The starting design is a 116-residue nanobody, modelled against a helix and a neighbouring strand of its target, SH3 domain-binding glutamic acid-rich-like protein. All the structures and binding effects here are computed, not measured.

The target: MTVTLFYASVSGNQEVKKQQQRIMMVLDGCNIPYNLVDICQSNEDKELMRKLVGDSKALPPQICNGNDYCGDFKAFENAVEMETLKQFLKLQ

The starting nanobody: QLQLVESGGGLVQAGGSLRLSCTASGSTFYMGWFRQGPGKEREFVAYIFVSDGSTYYADSVKGRFTISRDNAKNTLYLQMNSLKSEDTAVYYCAAYGNRRTASRVWGKGTRVTVSS

The predicted pose of the binder on its target:
């Protein structure tokens, strides 16, 4: 199963942009492989993200492992802080 | 599909400089450099976001290495200054294509050897 970051390649929200970049930096710094899914290029992928989150209003960034929802940016940062990142990403 | 071709590796004395290049065959979102030293795991070196030019560096190379990109040539650069023996590695260009779903693509690597 592969970690997937659902992200928006075009965003007027600087906070969303910084969050997405932060996630990528942490994953790469930890040598964790991941795929990117750009919800701006496909409405179907946006709806998939929202289905996996369980929230029809969910916004990127969102992190999944296969079809399992891991969490949003706040949950990700908490996992980094608590040193539980691999558990959060369901890599255990 | 997306292909990455690195160049610029070689032998250099400690304290010296090298500039690595990586040309991408297609549209990219996120490009960077990794390296793998003898007997070590591949590790992150530096990234650049194509959309806004934001850069990030591993702590071990901050202040010594500079990543940049020529958008017109679709070419990524890594300027490596003040080289140390621990910088000896095969350097890999890596990128995500500007596609709806992307996996990371790797170049073949270019060898950098820093003599003490």
């Amino acid at each position: 199963m592969t970690v997937t970051l659902f992200y928006a390649s075009v965003s007027g929200n600087q906070e969303v942009k910084k969050q997405q970049q932060r996630i990528m930096m942490v994953l790469d710094g930890c040598n964790i492989p991941y795929n990117l899914v750009d919800i701006c290029q496909s409405n179907e992928d946006k709806e998939l993200m929202r289905k996996l989150v369980g929230d029809s209003k969910a916004l990127p960034p969102q992190i999944c492992n296969g079809n399992d929802y891991c969490g949003d940016f706040k949950a990700f940062e908490n996992a980094v802080e608590m040193e539980t990142l691999k558990q959060f990403l369901k890599l255990q | 599909q997306l292909q990455l071709v690195e160049s610029g590796g070689g032998l250099v004395q400690a304290g010296g400089s090298l500039r690595l290049s990586c040309t991408a065959s297609g549209s990219t979102f996120y490009m960077g450099w990794f390296r793998q030293g003898p007997g070590k795991e591949r590790e992150f070196v530096a990234y650049i976001f194509v959309s806004d030019g934001s850069t990030y560096y591993a702590d071990s190379v901050k202040g010594r290495f500079t990543i940049s990109r020529d958008n017109a040539k679709n070419t990524l650069y890594l300027q490596m200054n003040s080289l140390k023996s621990e910088d000896t590695a095969v350097y890999y260009c890596a990128a995500y294509g500007n596609r709806r779903t992307a996996s990371r693509v790797w170049g073949k690597g270019t060898r950098v050897t820093v003599s003490s």

Residues are numbered sequentially along each chain, with no antibody scheme. On the helix, target Asp28 is surrounded by binder Tyr30, Phe34, Phe44, Tyr47 and Arg104, while binder Phe49 and Tyr56 between them cover target Gln21, Met24 and Met25. Along the strand, binder Arg100 and Ala102 make backbone hydrogen bonds with target Asp38 and Leu36. Binder Phe29 and Tyr96 both lean on that same leucine.

The first mutant is p.Tyr96Ala, and its complex is predicted to be far looser than the starting one. Binder Tyr96 rests against target Tyr34 and Leu36 and hydrogen-bonds to the backbone of the former. With alanine, no reliable binding arrangement emerges, probably because a methyl group cannot fill the space of a ring.

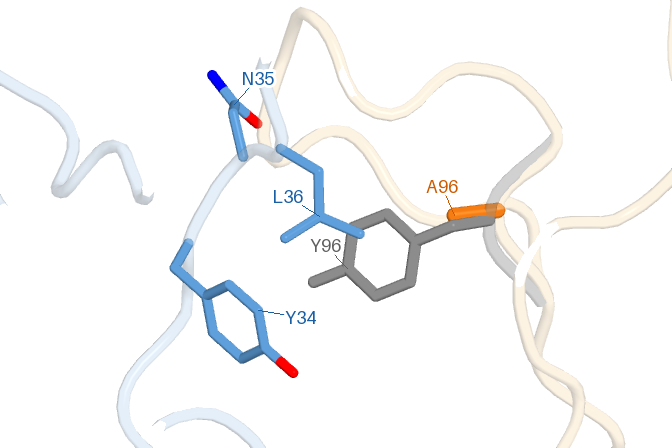
The p.Tyr96Ala change laid onto the earlier pose near target Tyr34, Asn35 and Leu36, with the old side chain gray, the new one orange and target residues blue. In every panel, a dashed line is a polar contact in that particular model; the text goes by what most predictions agree on, which may be fewer bonds.

For this binder, p.Ala102Asp is expected to hinder binding severely. Binder Ala102 pairs its backbone with that of target Leu36, and the aspartate version cannot be placed with confidence. Such close pairing may leave little room for a larger, charged group that prefers to be in water.

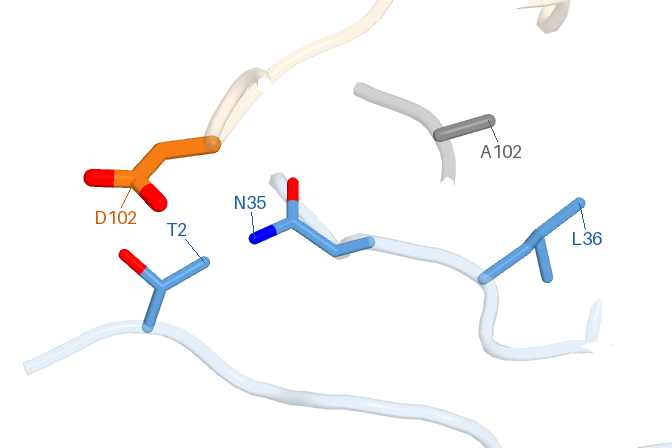
The p.Ala102Asp change laid onto the earlier pose, beside target Asn35 and Leu36.

Next is p.Tyr96Phe, and predicted affinity improves. The ring still sits against target Tyr34 and Leu36, although the hydrogen bond is gone and binder Tyr56 no longer presses on target Gln21. A partly buried hydroxyl has to give up water, and this one's bond may not repay that cost. This mutant becomes the best design so far.

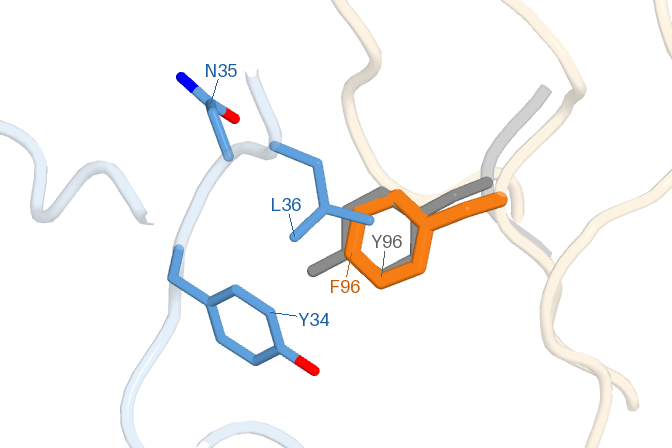
The p.Tyr96Phe change beside target Tyr34, Asn35 and Leu36.

With p.Phe96Tyr/p.Ser103Gln, the nanobody is predicted to bind far more weakly than the best design so far. Binder Ser103 normally hydrogen-bonds to target Asn35, but this mutant has no dependable pose. Since restoring Tyr96 only recreates the starting design, the glutamine is the likelier cause, perhaps being too long for serine's short bond.

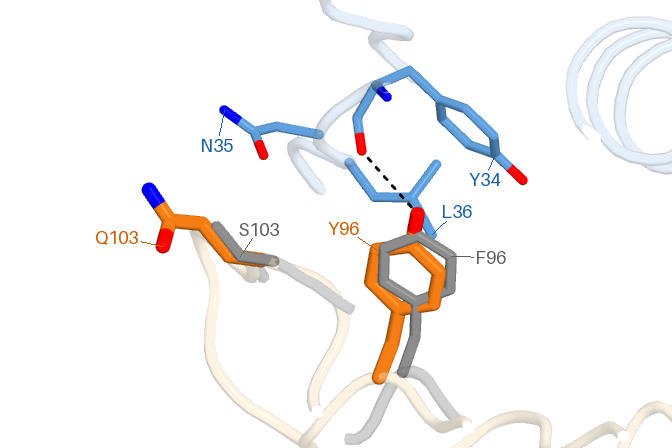
The p.Phe96Tyr/p.Ser103Gln changes near target Tyr34, Asn35 and Leu36.

The complex bearing p.Tyr30Lys/p.Phe96Tyr is computed to be much looser than that of the best design so far. Binder Tyr30 lies on target Met24 and hydrogen-bonds to target Asp28. Lysine could in principle pair with that aspartate, yet no convincing fit appears. Besides the returning hydroxyl at position 96, a charge next to methionine may be costly.

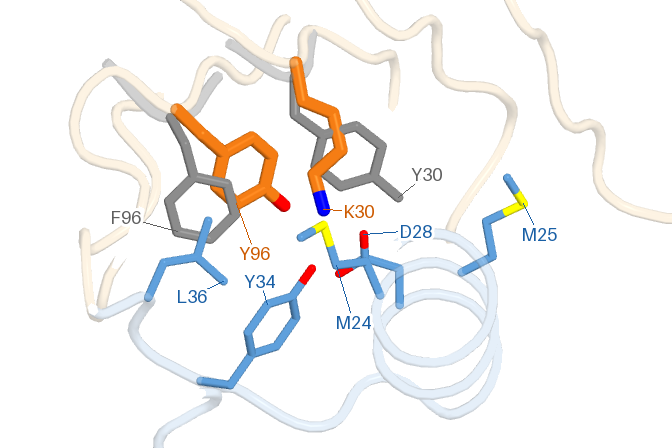
The p.Tyr30Lys/p.Phe96Tyr changes laid onto the earlier pose, with target Met24, Asp28, Tyr34 and Leu36.

The pair p.Tyr47Arg/p.Phe96Thr greatly hinders modelled binding. It removes two binder rings, one from against target Asp28 and one from against target Tyr34 and Leu36, and leaves the nanobody's position uncertain. Lost aromatic surface is a plausible reason, but the two changes cannot be separated.

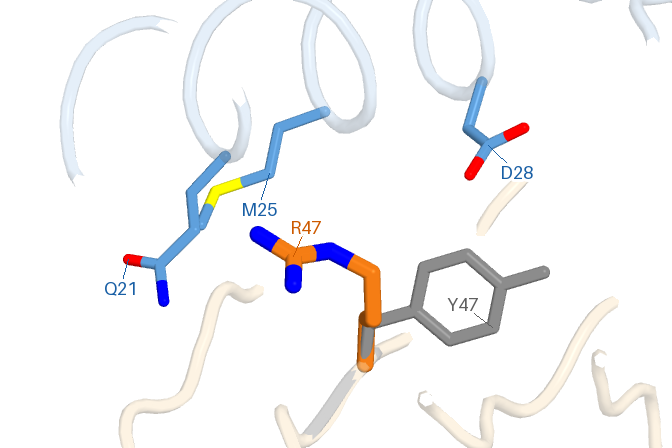
The p.Tyr47Arg change laid onto the earlier pose, near target Gln21, Met25 and Asp28.

Next comes p.Ser51Gln/p.Arg100Leu, and predicted affinity falls sharply. Binder Ser51 only grazes target Lys17. Binder Arg100 does much more, making backbone hydrogen bonds to target Asp38 and Gln41, lying along Gln41 and Ser42, and forming a salt bridge with Asp45. The mutant finds no credible pose. Leucine seems a poor match for that polar patch, though the glutamine may contribute too.

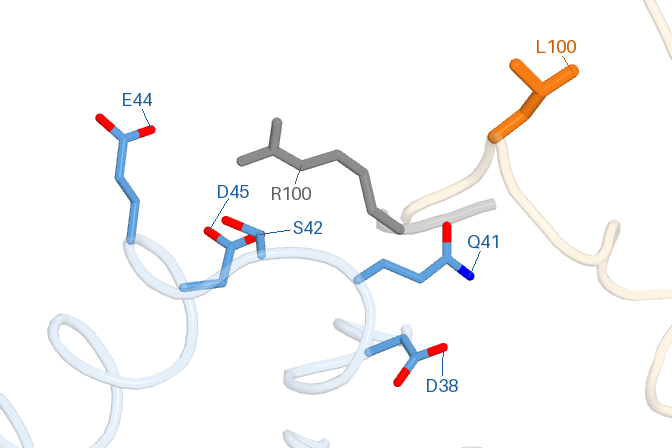
The p.Arg100Leu change laid onto the earlier pose, with target Asp38, Gln41, Ser42 and Asp45.

Carrying p.Phe29Tyr/p.Thr101Tyr, the nanobody is expected to bind more strongly than the best design so far. Binder Tyr29 stays on target Tyr7 and Met24 and trades Leu36 for Ser9. At binder position 101, where threonine only skims the target, tyrosine lies across target Asn35 and Val37 and hydrogen-bonds to the asparagine. Binder Asn98 also gains a hydrogen bond to target Gln41, and binder Tyr56 settles back on target Gln21. Either change could be responsible, and both are carried forward.

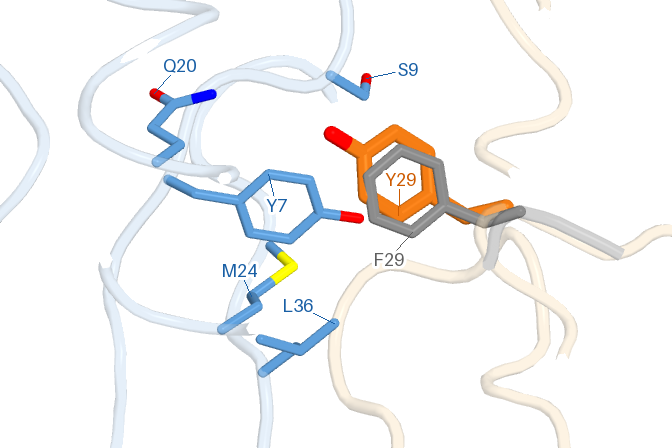
The p.Phe29Tyr change among target Tyr7, Ser9, Met24 and Leu36.

With p.Ser51Arg/p.Arg104Ser, the predicted complex is far looser than that of the best design so far. Binder Ser51 has no consistent partner, whereas binder Arg104 forms a salt bridge with target Asp28 and a hydrogen bond with target Tyr34. Serine has neither the charge nor the reach to do the same, which could explain the lack of a trustworthy pose, although the new arginine may also interfere.

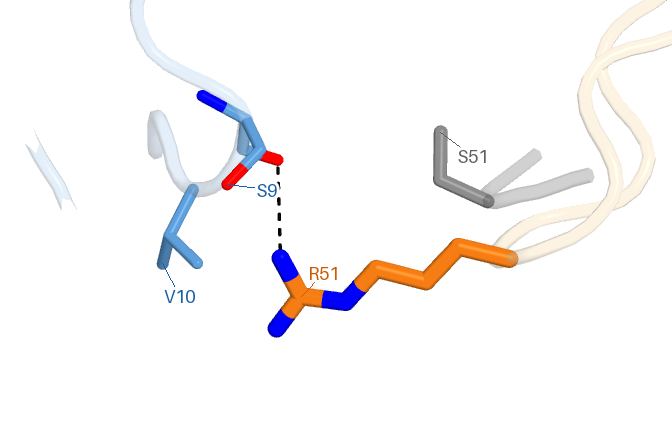
The p.Ser51Arg change near target Ser9 and Val10.

For this binder, p.Arg100Lys is predicted to be about neutral. Lysine keeps the backbone bonds and the contact with target Gln41 and Ser42, but loses the salt bridge to target Asp45. Binder Tyr101 switches from target Asn35 to that aspartate, possibly compensating. Arg100 stays.

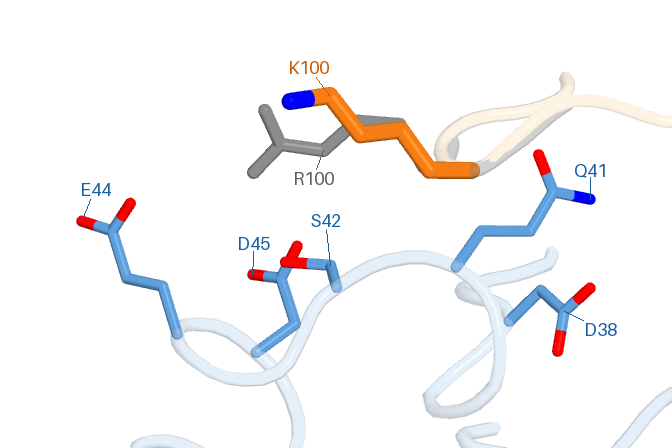
The p.Arg100Lys change beside target Asp38, Gln41, Ser42 and Asp45.

Then comes p.Phe96Met, and computed affinity worsens. Methionine still reaches target Tyr34 and Leu36, and nearby polar contacts reshuffle: binder Arg100 gains a salt bridge to target Glu44, for instance, while binder Asn98 and Tyr101 lose hydrogen bonds. A flexible chain probably fills this hydrophobic spot less well than a rigid ring, so Phe96 remains.

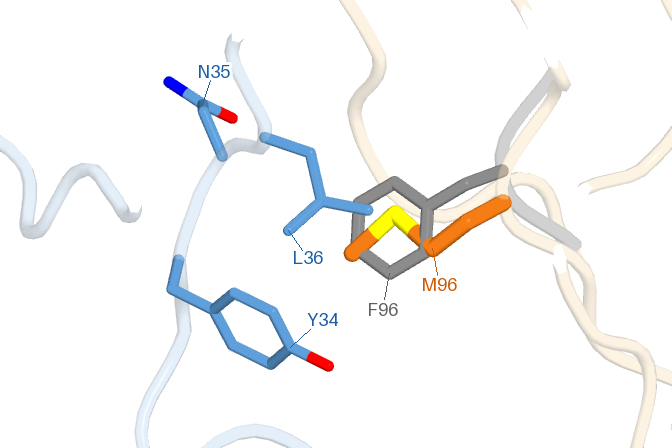
The p.Phe96Met change beside target Tyr34, Asn35 and Leu36.

The p.Tyr30Ala mutant is predicted to bind more strongly than the best design so far. Alanine gives up the hydrogen bond to target Asp28 and hardly reaches target Met24. However, binder Tyr29 now contacts target Leu36, and binder Phe96 contacts target Met24. Removing one bulky ring apparently lets two others sit better, and Ala30 is kept.

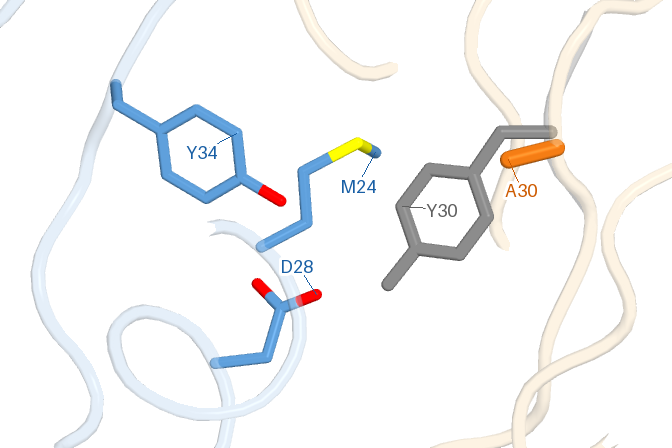
The p.Tyr30Ala change near target Met24, Asp28 and Tyr34.

The complex with p.Asn98Trp is expected to be much looser than that of the best design so far. Binder Asn98 by now only brushes target Gln41, and tryptophan finds no lasting contact with the target. The contacts do not explain so large a drop.

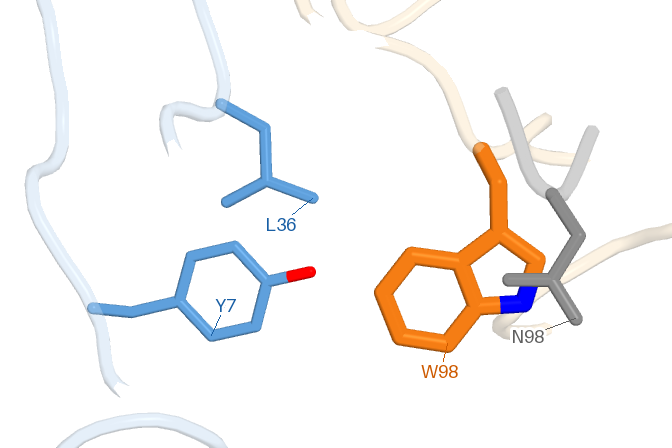
The p.Asn98Trp change near target Tyr7 and Leu36, with the old binder laid onto the new pose.

The reversal p.Tyr101Thr leaves modelled binding about the same. Tyrosine's contacts with target Asn35 and Val37 give way to glancing ones with target Leu36, Val37 and Asp45. This suggests that Tyr29 supplied most of the earlier joint gain, though position 30 has changed since. The design keeps Tyr101.

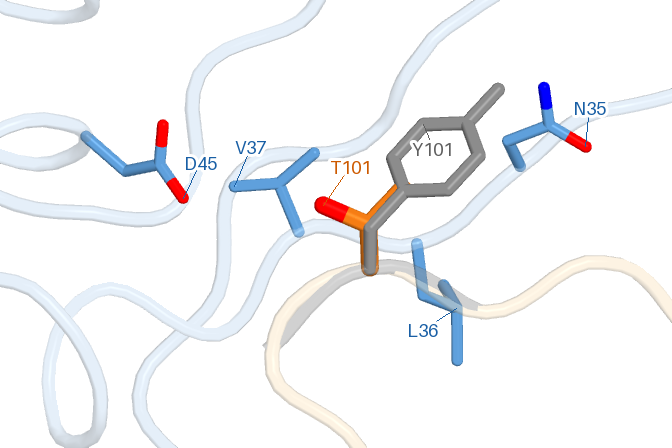
The p.Tyr101Thr change beside target Asn35, Leu36, Val37 and Asp45.

Next is p.Phe49Leu, and predicted affinity drops steeply. Binder Phe49 covers Gln21 and Met24 on the target helix, and with leucine the nanobody has no well-defined placement. Leucine is also hydrophobic, so the ring's broad, flat face is probably what matters.

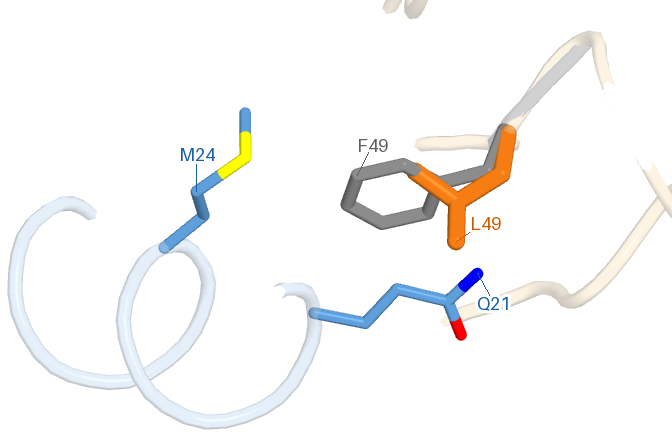
The p.Phe49Leu change laid onto the earlier pose, against target Gln21 and Met24.

With p.Asp52Ile/p.Arg104Leu, the nanobody is computed to bind far more weakly than the best design so far. Binder Asp52 hydrogen-bonds to target Gln21, and binder Arg104 holds target Asp28 and Tyr34. Hydrocarbon side chains can make none of these bonds, and no reliable pose results. Both mutants that remove Arg104 fare badly, but neither tests it alone.

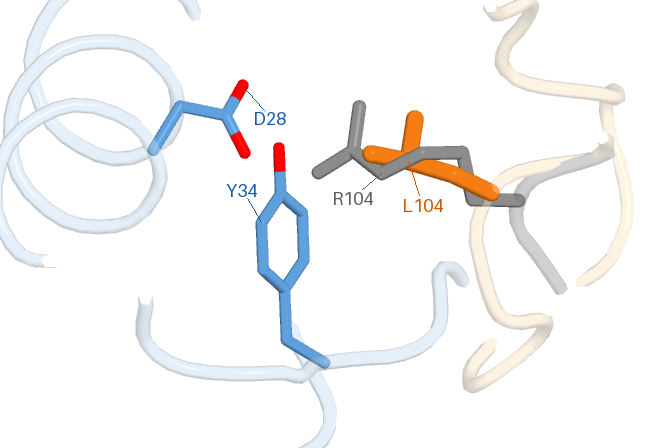
The p.Arg104Leu change laid onto the earlier pose, beside target Asp28 and Tyr34.

The best design overall is p.Phe29Tyr/p.Tyr30Ala/p.Tyr96Phe/p.Thr101Tyr, which has a confidently modelled interface and is predicted to bind far better than the start.

Its sequence: QLQLVESGGGLVQAGGSLRLSCTASGSTYAMGWFRQGPGKEREFVAYIFVSDGSTYYADSVKGRFTISRDNAKNTLYLQMNSLKSEDTAVYYCAAFGNRRYASRVWGKGTRVTVSS

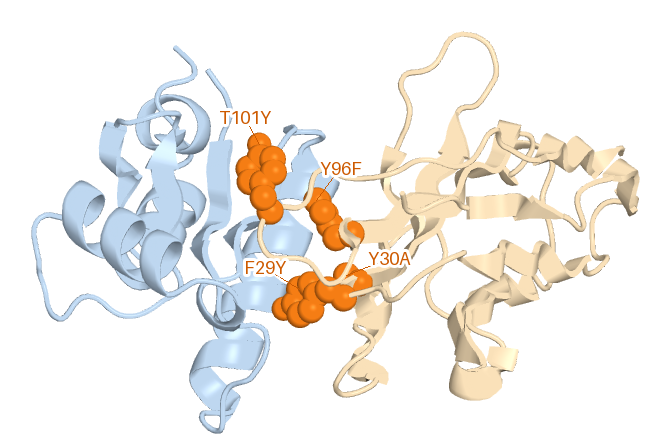
The whole final complex, with the target pale blue, the binder pale orange and the side chains that differ from the start as orange spheres.

Against this target, the predictions favor aromatic rings over the patch formed by its Tyr7, Met24, Tyr34 and Leu36. On the binder, that means phenylalanine at 96 ahead of tyrosine, methionine or alanine, phenylalanine at 49 ahead of leucine, and probably tyrosine at 29. A small residue at 30 appears to give the nearby rings room, even at the price of a hydrogen bond.

Around that core, they favor keeping binder Tyr47 and Arg104 facing target Asp28, though the evidence comes from paired changes. Along the target strand, they favor a long, positive side chain at binder position 100 and small ones at 102 and 103, while 101 accepts tyrosine or threonine. The changes to avoid are those that shrink the rings at binder positions 49 or 96, or that put lysine at 30, tryptophan at 98, aspartate at 102 or, most likely, glutamine at 103.